# Mutating a nanobody against a fungal ferric-chelate reductase

The target, from the NADPH ferric-chelate reductase of Colletotrichum higginsianum: MGHTFGRAYINHVTGTVQISVKLSRPLRFEAGQYLLLWIPRVRLFECHPFVVTSWADAEQSIADLFIKPRRGFTSSLIRYSHENVVPRLALFSGPHGVSVPVWDYEAVLMVATDNGISAQAPYLKKLVYGYNHCRGRTRQIHLVWQVTNLGIVHAAESILNPILNDDTLDDGYVHKRVPS

The starting nanobody: QVQLVESGGGSVQAGGSLRLSCAASGNIRSVNYMGWFRQGPGKEREGVASIHRYLDYPYYTDSVKGRFTISQDNAKNTIYLQMNSLKPEDTAMYFCAGLEFGPGDRLNPENWDYWGRGTQVTVSS

In silico complex, binder last:
Amino acid sequence: MGHTFGRAYINHVTGTVQISVKLSRPLRFEAGQYLLLWIPRVRLFECHPFVVTSWADAEQSIADLFIKPRRGFTSSLIRYSHENVVPRLALFSGPHGVSVPVWDYEAVLMVATDNGISAQAPYLKKLVYGYNHCRGRTRQIHLVWQVTNLGIVHAAESILNPILNDDTLDDGYVHKRVPS
Amino acid sequence: QVQLVESGGGSVQAGGSLRLSCAASGNIRSVNYMGWFRQGPGKEREGVASIHRYLDYPYYTDSVKGRFTISQDNAKNTIYLQMNSLKPEDTAMYFCAGLEFGPGDRLNPENWDYWGRGTQVTVSS
């Protein structure tokens, strides 16, 4: 797959980084797939993989990424967030990666720690979509989400709340653990 | 935390035009998308148009392409829907909505975080 141009808007909210990437052509992403993303203004020679947290049963013109800052590239993204910052030139390749067919199972257990929830969110969205549209075998979803602090819960609400607000399976639950 | 207030609804004859406005207030910095949804009598709520506020990229449902235009004034935290060539089937309650960070479909009402109270649009023959 070749690289194509995009525009990246970088936002920093409550200790996490959100990136919206306008794709030069619409792409379909299966749950679990990722983009390789290069933003020269942030790091001139580095390309990084990010799971696409936005999922739809359709092609997407904007891919949304949810990132916990770490040392290096992802912490550098914070400088380019806030205050009417114009979208940045980006290059990307994808979709990459394999989607696991969890919808073939009647019960699904999802386990995530902290920002790892971003990798689970597309699967959760697809499972809820499938149930609401009489697709797939899944009837129960159990989400266990261990958090090291409440800040990550607040930051991840924008991903989870829309999914959980759907008319959905009643047996799903969220567990969180705060270090005492 | 985010409040959305629609205005500009009303009654108009077929072929006419209306312009809807939605002003957002509160903690709106994290709201990446805003949009217009509608619900006709006895129908489910459906997406009409939405926009990524910072990429200035619009989405339209097929039935309104070429007739409706979504636009924004980010200095005022306001979006607009210019509705031209209105048809009786456009009659609905129109809702403004906001989405912080989306799971994907930008015209699917099930994914949106904040909602206004709605403004009625009635198009008569």
């Amino acid at each position: 797959m070749g690289h194509t141009f995009g525009r990246a808007y970088i936002n920093h909210v409550t200790g996490t980084v959100q990136i919206s990437v306008k794709l030069s052509r619409p792409l379909r992403f299966e749950a679990g797939q990722y983009l390789l993303l290069w933003i020269p203004r942030v790091r001139l020679f580095e390309c990084h993989p990010f799971v696409v947290t936005s999922w739809a049963d359709a092609e997407q013109s904007i891919a949304d990424l949810f990132i916990k800052p770490r040392r290096g590239f992802t912490s550098s993204l914070i400088r380019y967030s806030h205050e009417n910052v114009v979208p940045r030139l980006a290059l990307f390749s994808g979709p990459h990666g394999v989607s696991v067919p969890v919808w073939d199972y009647e019960a699904v257990l999802m386990v995530a720690t902290d920002n790892g929830i971003s990798a689970q969110a597309p699967y959760l969205k697809k499972l809820v979509y499938g149930y609401n549209h009489c697709r797939g075998r899944t009837r129960q979803i159990h989400l266990v989400w261990q958090v090291t602090n409440l800040g990550i819960v607040h930051a991840a609400e924008s991903i989870l709340n829309p999914i959980l607000n759907d008319d959905t399976l009643d047996d799903g639950y969220v567990h969180k653990r705060v270090p005492s | 935390q985010v409040q959305l207030v629609e205005s500009g609804g009303g009654s108009v004859q077929a072929g006419g035009s209306l312009r809807l406005s939605c002003a957002a207030s509160g903690n709106i910095r994290s709201v990446n998308y805003m949009g217009w949804f509608r619900q006709g009598p006895g129908k489910e709520r459906e997406g009409v148009a939405s926009i990524h506020r910072y990429l200035d990229y619009p989405y339209y449902t097929d039935s309104v392409k070429g007739r409706f235009t979504i636009s924004q004034d980010n200095a005022k935290n306001t979006i607009y829907l210019q509705m031209n060539s209105l048809k009786p089937e456009d009659t609905a309650m129109y809702f403004c909505a906001g989405l912080e960070f989306g799971p994907g479909d930008r015209l699917n009402p099930e994914n949106w975080d904040y909602w206004g109270r709605g403004t009625q649009v009635t198009v008569s023959s």

The site spans target strands bearing Arg7, Tyr9, Ser20, Lys22, Ile62 and Asp64, nearby loops, and helices bearing Lys125, Ser158 and Pro162. Both chains are numbered sequentially, without antibody numbering.

Nothing here is measured in a lab: every structure and outcome is computed. Each trial mutates the nanobody and compares it with the parent, the best design so far.

## Trial 1: Tyr59→Trp

Problem: Tyr59, in CDR2, rests against target Ile62. Is Tyr59→Trp predicted to strengthen, weaken or preserve binding?

Solution: It strengthens binding, by this estimate, and is carried forward. Tryptophan also meets Ile62, and binder Phe101 picks up target Ile19. The larger ring may bury more hydrophobic surface, though the contacts say little about why it helps.

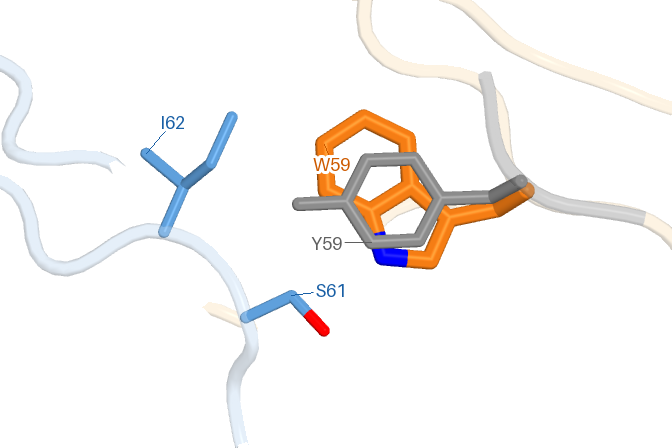
Tyr59→Trp beside Ser61 and Ile62, with the old side chain gray, the new one orange and target residues blue. Dashes in these pictures mark polar contacts in a single prediction; the discussion ignores those that don't recur across predictions.

## Trial 2: Asp113→Tyr

Problem: Asp113, in CDR3, only grazes target Pro162. Might the Asp113→Tyr variant be expected to bind more poorly?

Solution: No; it is predicted to bind better and becomes the parent. Tyrosine lies along target Asn161, Pro162 and Asn165, and binder Leu99 also reaches Pro162. An aromatic ring probably covers this helix surface better than a short, charged side chain.

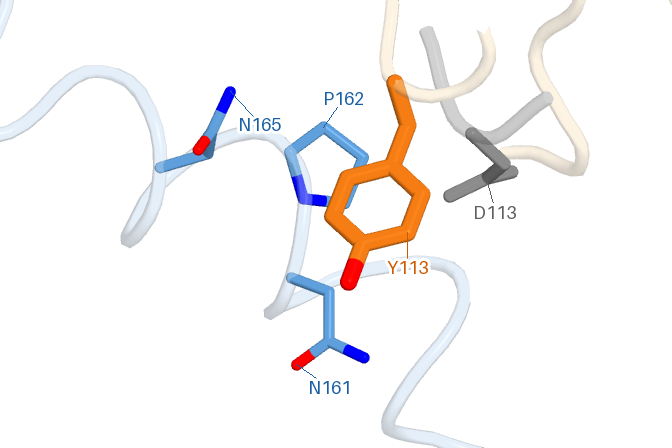
Asp113→Tyr with target Asn161, Pro162 and Asn165.

## Trial 3: Glu100→Pro

Problem: Glu100, in CDR3, leans on target Ser158. With budget only for predicted improvements, does Glu100→Pro qualify?

Solution: It doesn't; predicted binding is flat, and the parent stays. Proline still touches Ser158, suggesting that this contact needs no charge. Elsewhere, binder Tyr57 and Arg106 gain hydrogen bonds while Leu99 and Tyr113 leave target Pro162, shifts that may cancel.

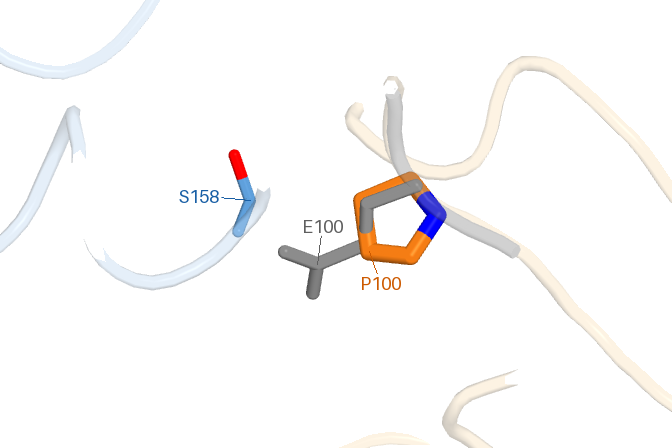
Glu100→Pro with target Ser158.

## Trial 4: Leu55→Asn

Problem: Leu55, in CDR2, nestles among target Arg7, Tyr9, Ser20, Ile62 and Pro87, with a backbone hydrogen bond to Arg7. What is the call on Leu55→Asn: keep, cut or indifferent?

Solution: Cut; predicted binding worsens sharply. The variant cannot be placed reliably on the target, so its contacts are unknown. Asparagine is near leucine in size but polar, and probably suits this largely hydrophobic pocket poorly.

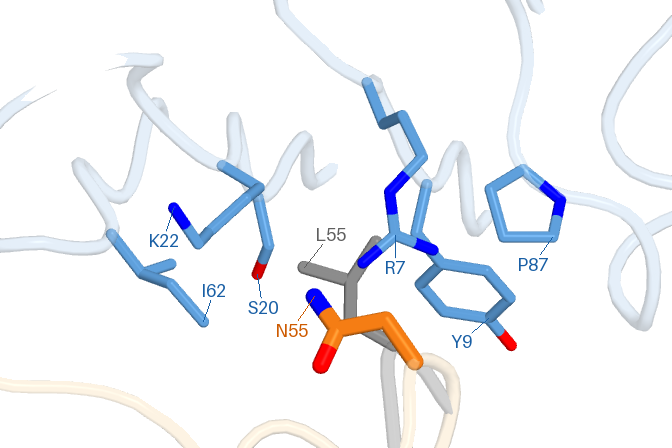
Leu55→Asn laid onto the parent's pose, with target Arg7, Tyr9, Ser20, Lys22, Ile62 and Pro87.

## Trial 5: Tyr57→Asp

Problem: Tyr57, in CDR2, lies against target Lys22, Ser61 and Ile62. Would you estimate that Tyr57→Asp strengthens, weakens or preserves binding?

Solution: It strengthens predicted binding, giving a new parent. Aspartate forms salt bridges with target Arg7 and Lys22 while still touching Ile62. Pairing with this positive patch apparently outweighs the loss of the ring, of backbone hydrogen bonds from binder Gly102 and Gly104, and of binder Trp59's contact with Ile62.

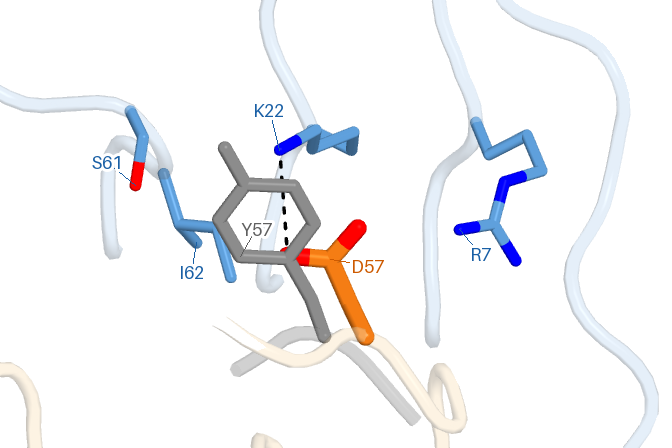
Tyr57→Asp with target Arg7, Lys22, Ser61 and Ile62.

## Trial 6: Asn111→Tyr

Problem: Asn111, in CDR3, hydrogen-bonds to target Lys125. Should poorer binding be expected from Asn111→Tyr?

Solution: No; predicted binding is similar, and the parent is unchanged. Tyrosine gives up the hydrogen bond and settles against target Ala56, Lys125 and Tyr129. The added packing seems to be an even trade for the polar contact.

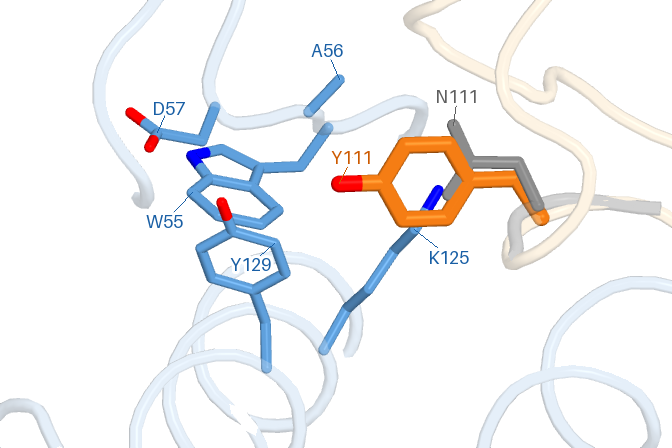
Asn111→Tyr with target Trp55, Ala56, Asp57, Lys125 and Tyr129.

## Trial 7: Gly102→Asp

Problem: Gly102, in CDR3, just brushes target Ser54, Asp64 and Lys125. If only predicted gains are funded, does Gly102→Asp qualify?

Solution: It doesn't; predicted binding goes down, so it is dropped. Aspartate gains a salt bridge with target Lys125 and a hydrogen bond to Thr53, but sits close to the negative Asp64. Binder Asp57 also loses its bridge to Arg7. Repulsion and crowding probably cost more than the new bonds return.

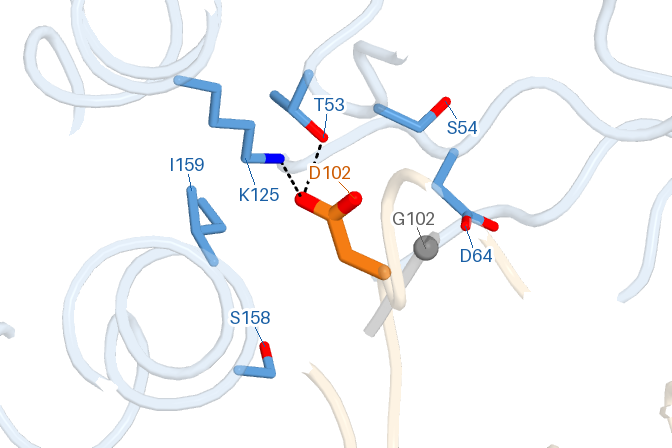
Gly102→Asp with target Thr53, Ser54, Asp64, Lys125, Ser158 and Ile159.

## Trial 8: Leu55→Ile

Problem: Leu55 still occupies the pocket lined by target Arg7, Tyr9, Ser20, Ile62 and Pro87. Is Leu55→Ile one to keep, cut or treat with indifference?

Solution: Cut; modelled binding worsens. Isoleucine touches Tyr9, Ser20 and Lys22 but loses Ile62, Pro87 and Arg7, including the backbone hydrogen bond. Binder Asp57's bridge to Arg7 goes too. Alongside the asparagine result, this suggests that the pocket needs shape as well as hydrophobicity: isoleucine branches closer to the backbone.

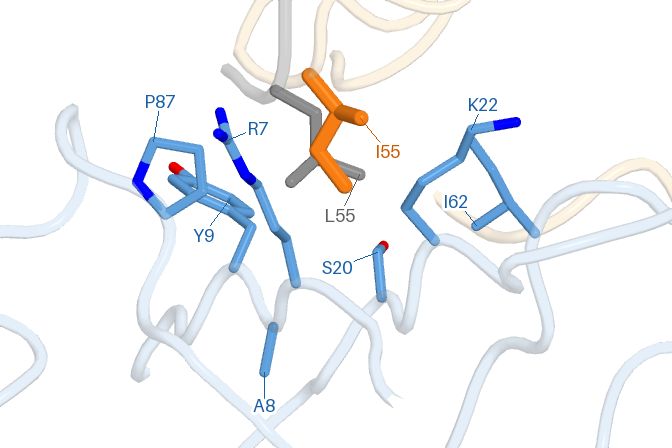
Leu55→Ile with target Arg7, Ala8, Tyr9, Ser20, Lys22, Ile62 and Pro87.

## Trial 9: Asp57→Val

Problem: Asp57 pairs with target Arg7 and Lys22 and touches Ile62. Is Asp57→Val likely to strengthen, weaken or preserve binding?

Solution: It weakens binding, by this estimate, so aspartate stays. Valine contacts only Lys22 and cannot form salt bridges. Since aspartate comes out ahead of both tyrosine and valine, negative charge is probably what this position rewards.

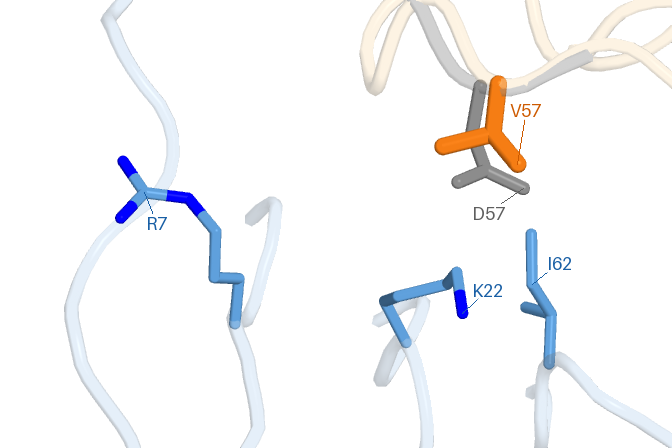
Asp57→Val with target Arg7, Lys22 and Ile62.

## Trial 10: Phe101→Arg

Problem: Phe101, in CDR3, is surrounded by target Gln18, Thr53, Asp64, Leu65, Phe66, Ser158 and Ile159. Might Phe101→Arg be expected to bind more poorly?

Solution: No; computed binding is about the same, and the parent stands. Arginine retains Gln18, Phe66, Ser158 and Ile159 and hydrogen-bonds to the Leu65 backbone. Its long side chain plausibly replaces much of the ring's packing, with the new bond making up the rest.

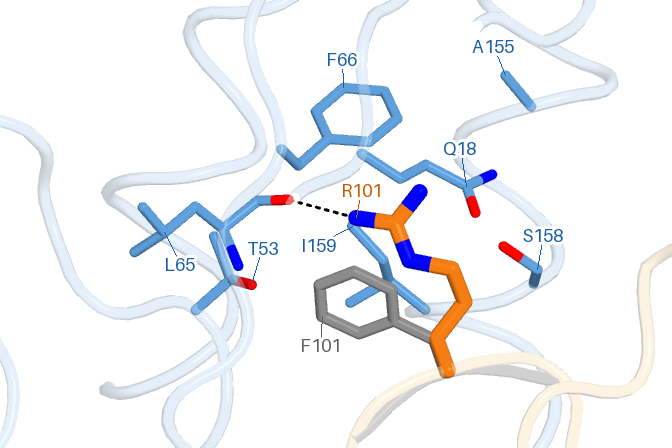
Phe101→Arg with target Gln18, Thr53, Leu65, Phe66, Ala155, Ser158 and Ile159.

## Trial 11: Arg106→His

Problem: Arg106, in CDR3, hydrogen-bonds to target Ser61 and sits near the similarly charged Lys22. Does Arg106→His fit a budget reserved for predicted improvements?

Solution: It doesn't; predicted binding falls, and arginine stays. Histidine makes only glancing contact with Ser61 and Ile62. Binder Trp59 now bonds to Ser61, but Asp57 loses its bridge to Arg7. Arginine's reach may be worth more than relief from the nearby positive charge.

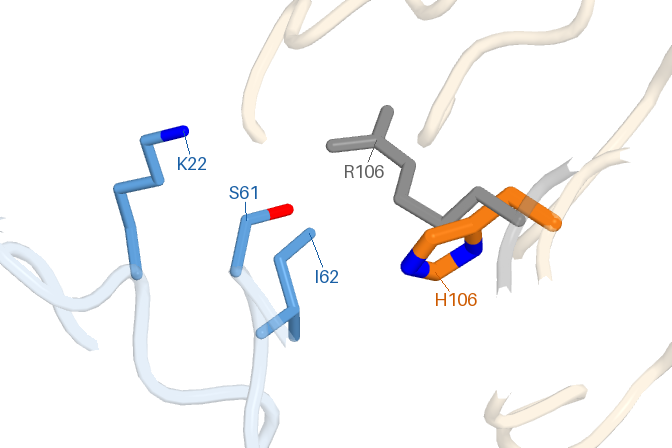
Arg106→His with target Lys22, Ser61 and Ile62.

## Trial 12: Tyr54→Met

Problem: Tyr54, in CDR2, rests on target Tyr9. What is the verdict on Tyr54→Met: keep, cut or indifferent?

Solution: Indifferent; predicted binding is flat, so the parent is retained. Methionine lies against Tyr9 too, suggesting that this contact does not require an aromatic ring.

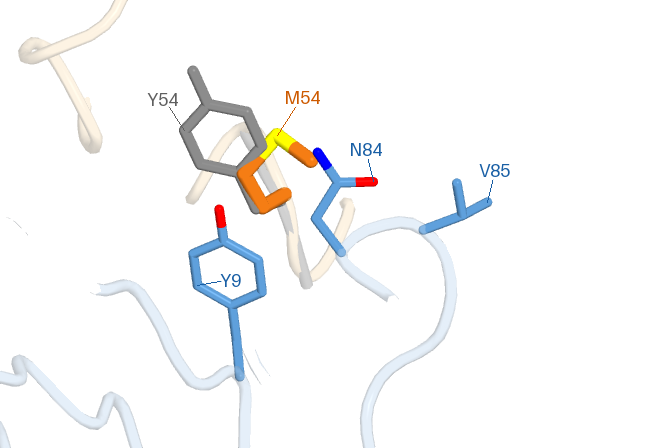
Tyr54→Met with target Tyr9, Asn84 and Val85.

## Trial 13: Phe101→His

Problem: Phe101 sits between the target strand bearing Asp64, Leu65 and Phe66 and the helix bearing Ser158 and Ile159. By your estimate, does Phe101→His strengthen, weaken or preserve binding?

Solution: It preserves predicted binding and is not adopted. Histidine loses target Gln18 and Phe66, keeps the other strand and helix contacts, and hydrogen-bonds to Thr53. As with arginine, a polar bond seems to offset reduced packing.

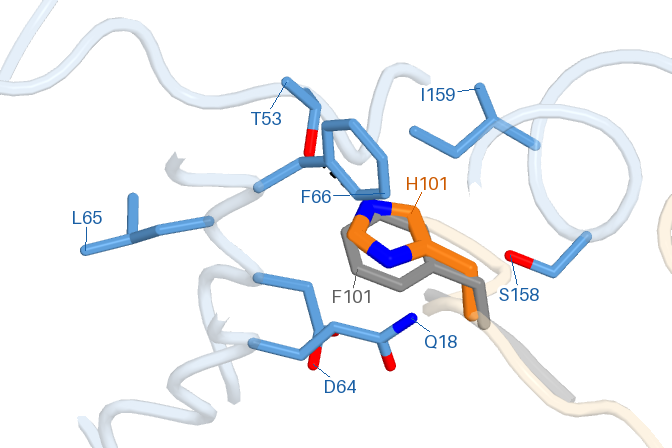
Phe101→His with target Gln18, Thr53, Asp64, Leu65, Phe66, Ser158 and Ile159.

## Trial 14: Tyr54→His

Problem: Tyr54's partner on the target remains Tyr9. Would Tyr54→His be expected to bind more poorly?

Solution: No; similar binding is predicted, and tyrosine stays. Histidine keeps the Tyr9 contact, as methionine does. The position appears to accept fairly large side chains of differing polarity.

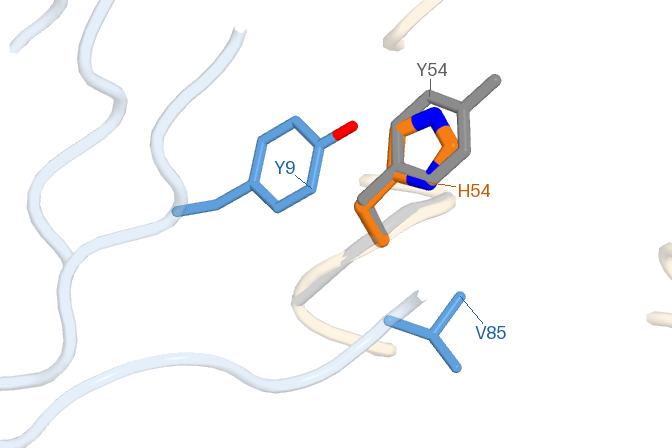
Tyr54→His with target Tyr9 and Val85.

## Trial 15: His52→Ile

Problem: His52, in CDR2, fits against target Tyr9, Ser20 and Ile62 and hydrogen-bonds to Ser20. With money only for predicted gains, does His52→Ile qualify?

Solution: It doesn't; predicted binding drops steeply, and histidine stays. No trustworthy bound arrangement emerges, so any reason is tentative. Isoleucine's side chain cannot hydrogen-bond to Ser20, and its branched shape may fit badly where a flat ring sits.

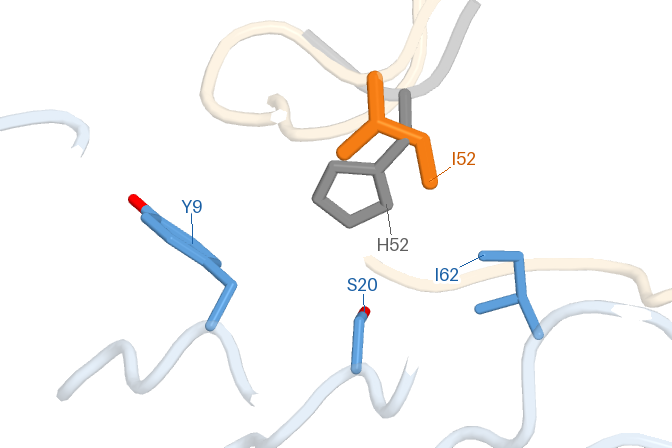
His52→Ile with target Tyr9, Ser20 and Ile62.

## The final design

The best design carries Tyr59→Trp + Asp113→Tyr + Tyr57→Asp. It is predicted to bind far better than the start, with a confidently modelled interface.

Its sequence: QVQLVESGGGSVQAGGSLRLSCAASGNIRSVNYMGWFRQGPGKEREGVASIHRYLDDPWYTDSVKGRFTISQDNAKNTIYLQMNSLKPEDTAMYFCAGLEFGPGDRLNPENWYYWGRGTQVTVSS

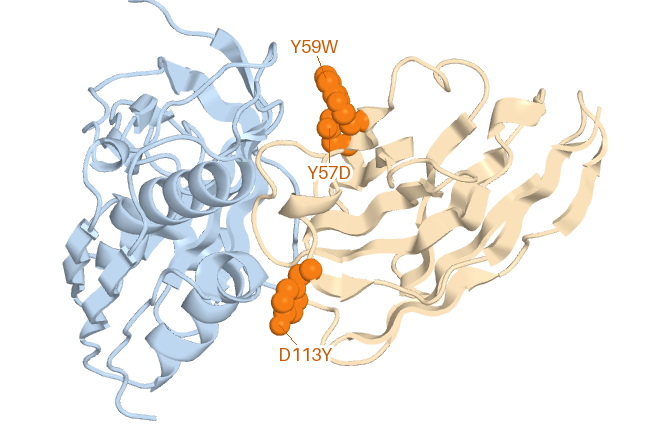
The final complex, target pale blue and binder pale orange, with side chains that differ from the start as orange spheres.

## What this target wants from a binder

The predictions favor a closely fitted CDR2: histidine at binder position 52 to bond with target Ser20, leucine at 55 to fill the pocket beside Tyr9 and Ile62, and aspartate at 57 to pair with Arg7 and Lys22. Tryptophan is preferred to tyrosine at 59, where it ends up against target Pro26 and Ser61.

In CDR3, they favor glycine at 102, arginine at 106 reaching target Ser61, and tyrosine at 113 covering the helix around Pro162. Binder position 101 makes broad contact yet accepts phenylalanine, arginine or histidine. Positions 54, 100 and 111 also tolerate the replacements tried.

The predictions argue most strongly against asparagine at 55 and isoleucine at 52. They also disfavor isoleucine at 55, uncharged residues at 57, histidine at 106 and an acid at 102 beside target Asp64. Several variants with weaker predicted binding lose the bridge from binder Asp57 to target Arg7, so it is worth checking even after a distant mutation.